Target: levodione reductase from Fusarium (possibly one domain of it), MASFDGKSIAITGAASGIGLAVAKLLASRRAQLSLADMNKAGLEAALKSLPGDGHIITQVDVSDSQEVNAWIEKTVSVFGKLNGAVNMAGVFTHGTCLRDETDDKWDFIMGVNARGVFNCLRAELHHIKSGGSIVSAASVDGQAGFANASVYCASKHAVIGMSRSAAKENENIRINCVAPGSVRTPMMEGEGMAKAVEAEVALQVQKRPAEPHEIANVIAFLLGEEASFVTGAVYNVDGGWIC
Starting binder, a 71-residue minibinder: SFSFFSSSFSFEESVRTLISLMKKLKAAANSGSGSGSERLRRYWRLFRRMRKEAEENGNEEVLELMRDFMR

Predicted complex (target, then binder):
Amino acid sequence: MASFDGKSIAITGAASGIGLAVAKLLASRRAQLSLADMNKAGLEAALKSLPGDGHIITQVDVSDSQEVNAWIEKTVSVFGKLNGAVNMAGVFTHGTCLRDETDDKWDFIMGVNARGVFNCLRAELHHIKSGGSIVSAASVDGQAGFANASVYCASKHAVIGMSRSAAKENENIRINCVAPGSVRTPMMEGEGMAKAVEAEVALQVQKRPAEPHEIANVIAFLLGEEASFVTGAVYNVDGGWIC
Amino acid sequence: SFSFFSSSFSFEESVRTLISLMKKLKAAANSGSGSGSERLRRYWRLFRRMRKEAEENGNEEVLELMRDFMR
Repeated sequence: MASFDGKSIAITGAASGIGLAVAKLLASRRAQLSLADMNKAGLEAALKSLPGDGHIITQVDVSDSQEVNAWIEKTVSVFGKLNGAVNMAGVFTHGTCLRDETDDKWDFIMGVNARGVFNCLRAELHHIKSGGSIVSAASVDGQAGFANASVYCASKHAVIGMSRSAAKENENIRINCVAPGSVRTPMMEGEGMAKAVEAEVALQVQKRPAEPHEIANVIAFLLGEEASFVTGAVYNVDGGWIC
Repeated sequence: SFSFFSSSFSFEESVRTLISLMKKLKAAANSGSGSGSERLRRYWRLFRRMRKEAEENGNEEVLELMRDFMR
């Protein structure tokens, strides 16, 4: 397993889910972490759960470019450098067919998922050290269409497009996406959710949601030196869904 | 037809994010920024749509979160 000792890594969406799982994994490998999320209380809890000292947290609205720029500048000011980044912040809402979709859903989803990743990639690329690595959250929805998910699909397709374009421009920075399928959430543990979860995973070869740490393992690989020839990739971590 | 959300995000986490964005925009509107007011109005419409969906699905955890924000 690769060490991240002496590495400064910035993480959005770090208060919960995959982002928190990545934070825990990288801290256990001695990374210095700059964690960002809108949920300040969640960030405080996340910080307390991490091994190691010197991690920092910042409440950040990724859809606000000035906040993202200030966050990355703070990260570099405190750690002296930026070696990698994980752009995991995102949102979704329940489905609606395209003809009945609303401007408020467009603004919310595109603002966080697409604009937010654009803001992060741009700020990170101004500061990241040569030899660095950036991983952004795509989805199976960024590679295919799904009924009633048009805006979410659009946002995840935009992430892939921006990531691939940026990779072509940066020979010394590796820039990749992960594309998860179904990933376990606390909501999936609730009464009456078993049938919904079963239906969701029915299209996967592996008939279960991934655990957040299973996605985090792939992100850590992409951030590390063993992925030295991996750039511009969209890494499916979807139990065989899109193949 | 099944409504799909294959990403790492739960409905509850997205509601928390929306609430956080609305709190930020509300603070900016109180300081007199005009651009935040329109975005806040759109997010109030989205909030009401998500609340209706939570009500239809019996999602009491999300409904409690929304009630706390409104108080």
Every structure and every binding effect described here is predicted by computation; none has been measured in a laboratory.

## Variant 1: positions 42, 46 and 49

Q: In the binder's second helix, Arg42 forms a salt bridge with the target's Asp107, Arg49 forms one with Asp104, and Leu46 lies between them against Asp104, Lys105 and Phe108. What does Arg42→His/Leu46→Asn/Arg49→Tyr do?

A: It is predicted to weaken binding by a large margin, so the parent sequence stays. His42 keeps a hydrogen bond to Asp107 and Asn46 bonds to the backbone of Asp104, but Tyr49 rests only on Lys105. The likely reason is lost charge pairing: two arginines facing acidic residues are gone at once.

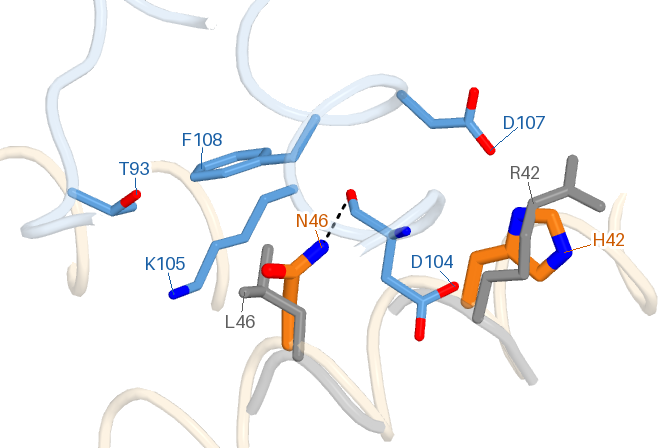
Arg42→His and Leu46→Asn near the target's Asp104, Asp107 and Phe108, with the old side chains in gray, the new ones in orange and the target in blue. Each close-up shows one of several predicted models, with close polar atoms joined by dashes; the discussion ignores those that don't recur across predictions.

## Variant 2: positions 10, 14 and 46

Q: Ser10, in the binder's N-terminal loop, touches the target's Thr185. Ser14, in the first helix, sits on Val91 and hydrogen-bonds to the backbone of Phe92. Leu46 is as before. How does Ser10→Leu/Ser14→Met/Leu46→Arg fare?

A: It underperforms the parent sequence in silico, and heavily. The model does not settle on a trustworthy placement, so no new contacts can be read. One plausible factor is that Leu46→Arg puts a charge where a greasy side chain had met Phe108.

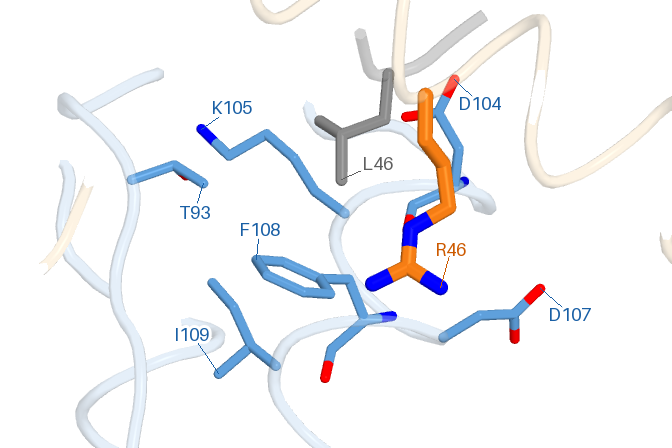
Leu46→Arg, laid onto the earlier design's pose, near the target's Asp104, Lys105 and Phe108.

## Variant 3: positions 11, 13 and 42

Q: At the start of the first helix, Phe11 rests on the target's His94 and Glu13 hydrogen-bonds to Ser16. Arg42 still pairs with Asp107. What follows from Phe11→Lys/Glu13→Gln/Arg42→Lys?

A: A large predicted loss; the parent sequence is retained. Again the binder has no reliable modelled position, which leaves the new side chains without readable contacts. Arg42→Lys preserves the positive charge, so perhaps more of the trouble comes from the first helix, but the three substitutions cannot be separated.

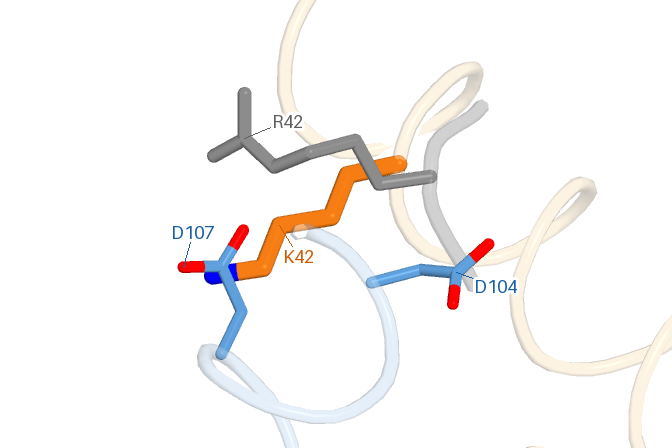
Arg42→Lys, laid onto the earlier design's pose, near the target's Asp104 and Asp107.

## Variant 4: positions 18, 21 and 50

Q: Leu18 and Leu21, in the first helix, both meet the target's Phe108, and Leu21 also reaches Met38 and Asp61. Met50, in the second helix, touches Thr93. Does Leu18→Met/Leu21→Lys/Met50→Tyr help?

A: This variant is predicted to diminish binding, and the parent sequence carries on. Yet Met18 stays on Phe108, Lys21 gains a salt bridge with Asp61 and a hydrogen bond to Ser63, and Tyr50 bonds to the backbone of Phe92. The binder's Lys24 loses some of its packing on Asp61, but the contacts as a whole do not explain the result.

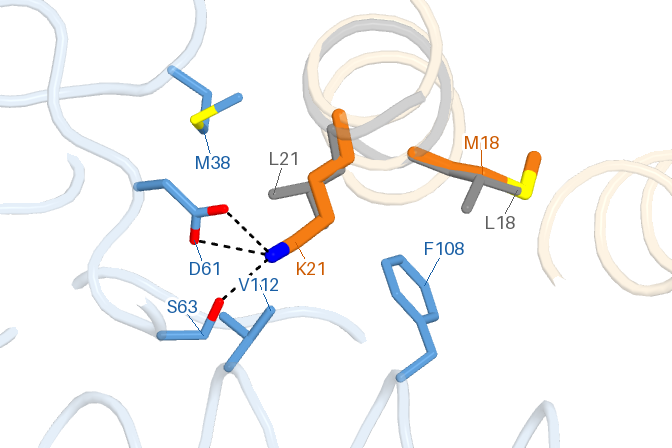
Leu18→Met and Leu21→Lys near the target's Met38, Asp61, Ser63 and Phe108.

## Variant 5: positions 8, 9 and 46

Q: In the N-terminal loop, Ser8 touches the target's Ile18, while Phe9 fills a patch made by Ala89, Gly90, Val91 and Phe92. What happens with Ser8→Trp/Phe9→Tyr/Leu46→Tyr?

A: The parent sequence outperforms it in silico, so nothing is carried forward. On paper the interface grows: Trp8 spreads over Ile18, Met88, Ala137, Pro180 and Val183, Tyr9 hydrogen-bonds to Lys156 and to the backbone of Met88, and Tyr46 bonds to Thr93. The binder's Phe11 does lose His94, but the contact list gives no clear reason for the loss.

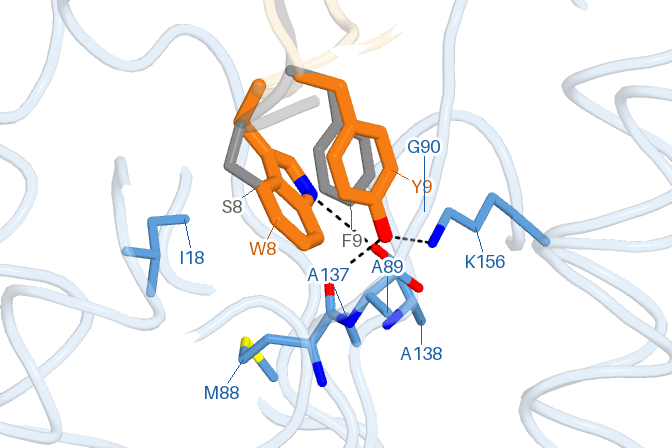
Ser8→Trp and Phe9→Tyr near the target's Ile18, Met88, Ala137 and Lys156.

## Variant 6: positions 3, 10 and 46

Q: Ser3, near the binder's N-terminus, hydrogen-bonds to the backbone of the target's Gly95. Ser10 touches Thr185, and Leu46 holds its place on Phe108. What is the effect of Ser3→Tyr/Ser10→Ala/Leu46→Gly?

A: Binding is predicted to weaken greatly, and the parent sequence remains in place. Tyr3 swaps the hydrogen bond for packing on His94, Ala10 makes only slight contact, and Gly46 offers just a backbone hydrogen bond to Asp104. Losing the whole side chain at 46, and with it the greasy contact to Phe108, probably contributes.

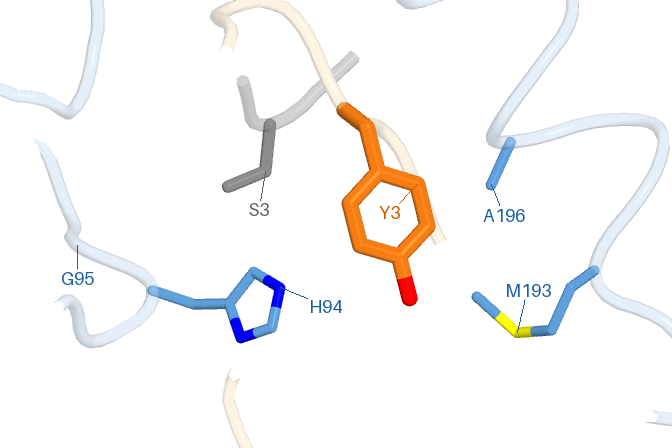
Ser3→Tyr near the target's His94 and Gly95.

## Variant 7: positions 4, 11 and 21

Q: Phe4, in the loop, lies against the target's Glu200; Phe11 rests on His94; Leu21 meets Met38, Asp61 and Phe108. What does Phe4→Arg/Phe11→Tyr/Leu21→Gln change?

A: It is predicted to boost binding, and all three substitutions enter the parent sequence. Arg4 now lies on Phe92, Tyr11 covers both Phe92 and His94, and Gln21 hydrogen-bonds to Asp61 and Ser63. A polar, uncharged side chain plausibly suits that polar pair better than leucine, though the gain belongs to the set and not to any one member.

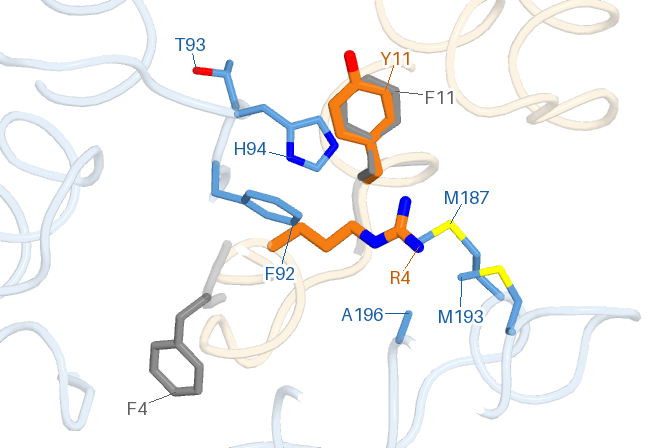
Phe4→Arg and Phe11→Tyr near the target's Phe92, His94 and Met187, with the old binder laid onto the new pose.

## Variant 8: positions 2, 9 and 53

Q: Phe2 touches the target's Ala196, Phe9 sits on Ala89, Gly90 and Val91, and Glu53, in the second helix, rests on His94. Where does Phe2→Asn/Phe9→Leu/Glu53→Asp lead?

A: Predicted binding is essentially unchanged, and the parent sequence is kept. Asn2 finds no lasting partner, Leu9 still covers Gly90 and Val91 while reaching Phe92 and Tyr152, and Asp53 stays on His94. Leucine is greasy like phenylalanine, which may be why the patch accepts it.

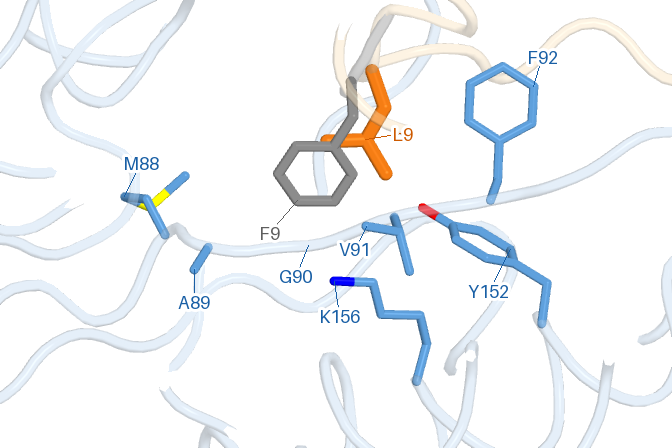
Phe9→Leu near the target's Ala89, Gly90, Val91 and Tyr152.

## Variant 9: positions 5, 6 and 8

Q: Phe5 packs on the target's Met187, Met188, Ala196 and Val197, with a backbone hydrogen bond to Glu200. Ser6 hydrogen-bonds to Asp141, and Ser8 makes only light contacts. How does Phe5→Pro/Ser6→Ala/Ser8→Gly compare?

A: It ranks level with the parent sequence in silico, so the parent stays. Pro5, Ala6 and Gly8 all touch the target only lightly. Elsewhere the binder's Tyr11 gains Thr93 and its Asn57 gains a hydrogen bond to His94, which may offset some of what is given up.

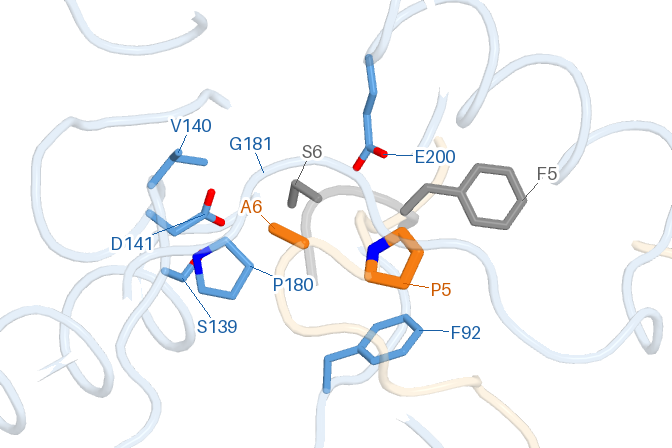
Phe5→Pro and Ser6→Ala near the target's Asp141, Gly181 and Glu200.

## Variant 10: positions 8, 42 and 59

Q: Ser8 again makes light contacts, Arg42 pairs with the target's Asp107, and Asn59, in the loop after the second helix, barely meets Met187. What comes of Ser8→Gly/Arg42→Ser/Asn59→Leu?

A: A predicted gain, and all three substitutions join the parent sequence. Gly8 and Ser42 touch the target only slightly, and the Asp107 salt bridge is gone, while Leu59 packs on Met187. Pairing one greasy side chain with another is a likely benefit, but no variant tests it alone.

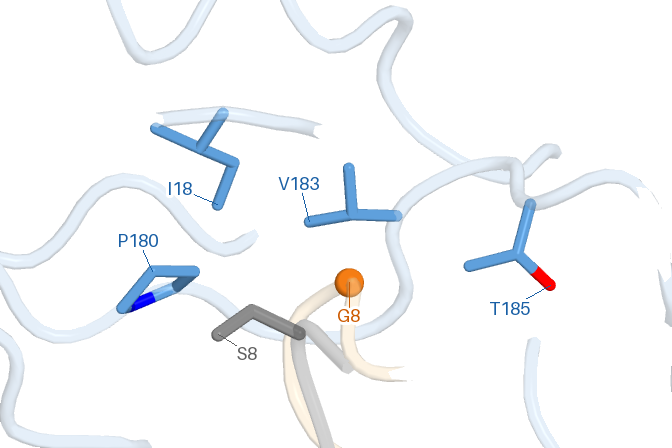
Ser8→Gly near the target's Ile18, Val183 and Thr185.

## Variant 11: positions 4, 8 and 46

Q: In the new parent sequence, Arg4 forms salt bridges with the target's Asp141 and Glu200 and packs on Phe146 and Trp241. Gly8 has only light contacts, and Leu46 is unchanged. What does Arg4→Pro/Gly8→Leu/Leu46→His do?

A: It is predicted to diminish binding severely; the parent sequence stands. Pro4 moves to Met187, Leu8 packs on Pro180, and His46 keeps Leu46's contacts while adding hydrogen bonds to Asp104. The loss of Arg4's charge opposite two acidic residues is the likeliest cause the contacts offer.

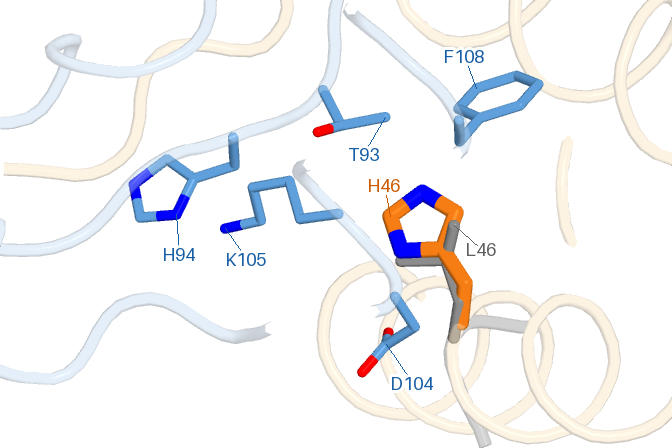
Leu46→His near the target's Thr93, Asp104, Lys105 and Phe108.

## Variant 12: positions 18, 42 and 49

Q: Leu18 sits on the target's Phe108, Ser42 grazes Asp104, and Arg49 combines a salt bridge to Asp104 with a hydrogen bond to Thr102. Can Leu18→Val/Ser42→Ala/Arg49→Lys match that?

A: No: it falls far behind in silico, and the parent sequence is unchanged. Val18 remains on Phe108 and Ala42 still grazes Asp104, but Lys49 loses both of Arg49's bonds and ends up near Lys105. Repulsion between those two positive charges probably adds to the cost.

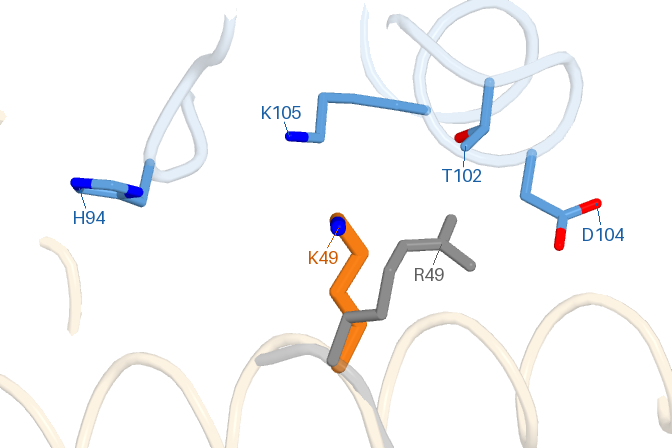
Arg49→Lys near the target's Thr102, Asp104 and Lys105.

## Variant 13: positions 5, 6 and 9

Q: Phe5 spans the target's Met187, Met188, Met193, Ala196 and Val197; Ser6 touches Phe92 and Tyr152; Phe9 covers Ala89, Gly90, Phe92 and Tyr152. What is the result of Phe5→Pro/Ser6→Ala/Phe9→Leu?

A: No real change is predicted, and the parent sequence continues. Pro5 keeps only Glu200, Ala6 stays on Tyr152, and Leu9 holds Gly90 and Phe92 while regaining Val91. The binder's Phe2 picks up Met193 and its Arg4 packs on Glu200, which may partly compensate.

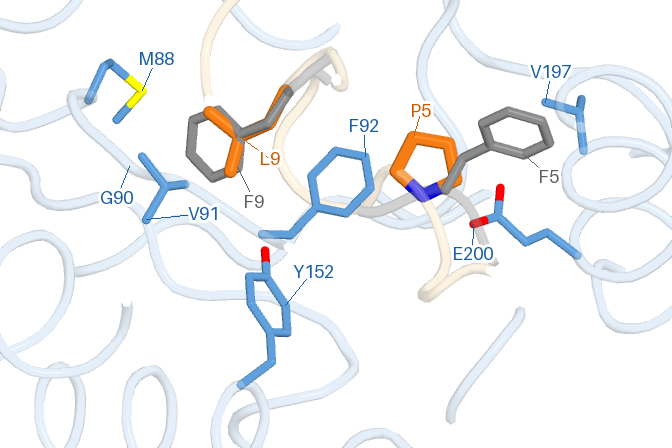
Phe5→Pro and Phe9→Leu near the target's Gly90, Phe92, Val197 and Glu200.

## Variant 14: positions 13, 18 and 57

Q: Glu13 hydrogen-bonds to the target's Ser16, Leu18 packs on Phe108, and Asn57, late in the second helix, only grazes Met193. What does Glu13→Gly/Leu18→Val/Asn57→Lys bring?

A: A large predicted loss, leaving the parent sequence in place. Gly13 and Lys57 have no steady contact with the target, while Val18 stays on Phe108. Glycine has no side chain to replace Glu13's bond to Ser16, a probable part of the loss.

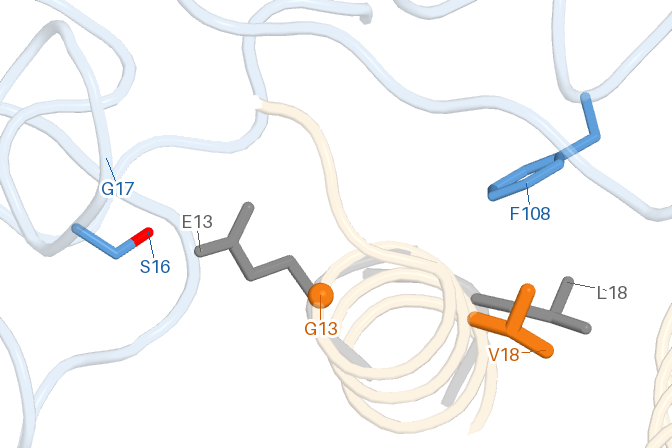
Glu13→Gly and Leu18→Val near the target's Ser16 and Phe108.

## Variant 15: positions 4, 12 and 18

Q: Arg4 holds the target's Asp141 and Glu200, Glu12 has no steady partner, and Leu18 sits on Phe108. How does Arg4→Gln/Glu12→Tyr/Leu18→Trp perform?

A: Far below the parent sequence in silico, which is therefore retained. Gln4 shifts to Met187 and Met193, Tyr12 only grazes Met187, and Trp18 still packs on Phe108. Glutamine carries no charge, so both of Arg4's salt bridges vanish, a likely contributor.

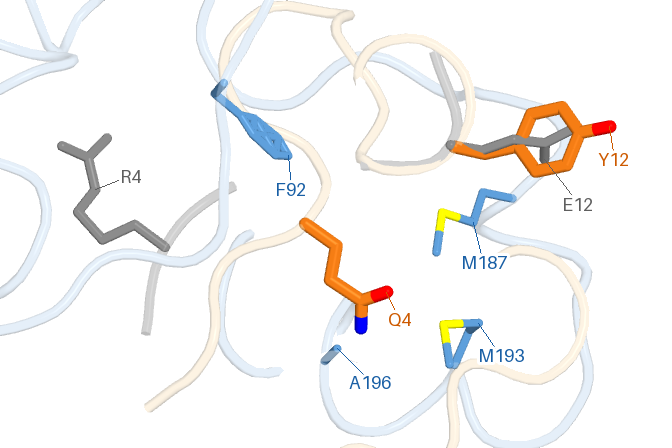
Arg4→Gln and Glu12→Tyr near the target's Met187 and Met193, with the old binder laid onto the new pose.

## Variant 16: positions 16, 18 and 21

Q: Arg16, in the first helix, brushes the target's Asn39; Leu18 packs on Phe108; Gln21 hydrogen-bonds to Asp61 and Ser63. What about Arg16→Met/Leu18→Arg/Gln21→Glu?

A: It is predicted to weaken binding strongly, and the parent sequence holds. The model gives no dependable placement, so new contacts cannot be described. Gln21→Glu would set a negative charge near the negative Asp61, a plausible source of repulsion.

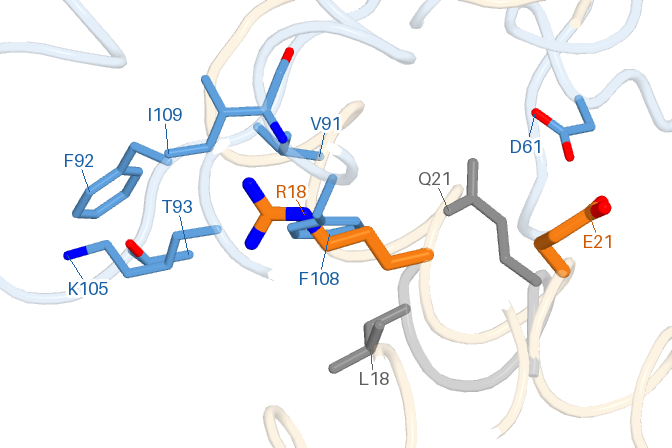
Leu18→Arg and Gln21→Glu, laid onto the earlier design's pose, near the target's Asp61 and Phe108.

## Variant 17: positions 4, 18 and 42

Q: Arg4 keeps its two salt bridges, Leu18 its place on the target's Phe108, and Ser42 its light touch on Asp104. What does Arg4→Tyr/Leu18→Arg/Ser42→Glu do?

A: It underperforms the parent sequence by a wide margin in silico and is not adopted. Tyr4 turns to Phe92 and His94, Arg18 still packs on Phe108, and Glu42 has no steady contact. Tyr4's aromatic contacts probably do not make up for the lost pairing with Asp141 and Glu200.

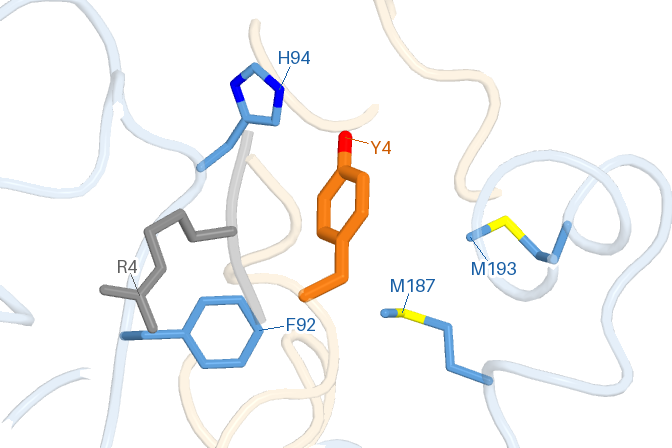
Arg4→Tyr near the target's Phe92, His94 and Met187, with the old binder laid onto the new pose.

## The final design

The best sequence is the one reached at variant 10. It differs from the start by Phe4→Arg, Ser8→Gly, Phe11→Tyr, Leu21→Gln, Arg42→Ser and Asn59→Leu, and it is predicted to bind better than the start.

Final binder: SFSRFSSGFSYEESVRTLISQMKKLKAAANSGSGSGSERLRSYWRLFRRMRKEAEENGLEEVLELMRDFMR

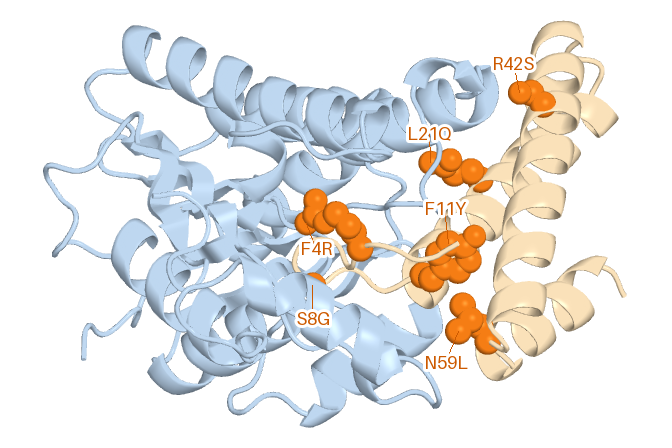
The whole final complex, with the target in pale blue, the binder in pale orange and the side chains that differ from the start as orange spheres.

## What this target wants from a binder

The predictions favor positive charge at two places. Arg4 answers the target's Asp141 and Glu200, and each variant that replaces it there loses heavily. Arg49 answers Asp104, and neither Tyr nor Lys serves in its place. Lys24, paired with Asp61, Asp64 and Glu67, is never varied, so its worth is untested. Position 42 does not need its charge, since Ser appears in a winning set.

Around Phe108, keep leucine at 18 and 46. Every variant that replaces either one loses, even when the contact with Phe108 survives, so contacts alone are a poor guide here. Near Asp61 and Ser63, a neutral polar Gln21 is favored; sets with Lys or Glu at that position lose. Glu13, bonded to Ser16, is also best left alone.

The loop wants a greasy side chain at 9, where Phe and Leu do equally well, and something small at 8, where sets with Trp or Leu lose. Positions 5 and 6 tolerate Pro and Ala. Tyr11, over Phe92 and His94, and Leu59, on Met187, both arrive in winning sets.

Avoid uncharged side chains at 4, acid beside Asp61, and bulk at 8. Because substitutions were always made in threes, each of these lessons is a strong hint at most, not an isolated effect.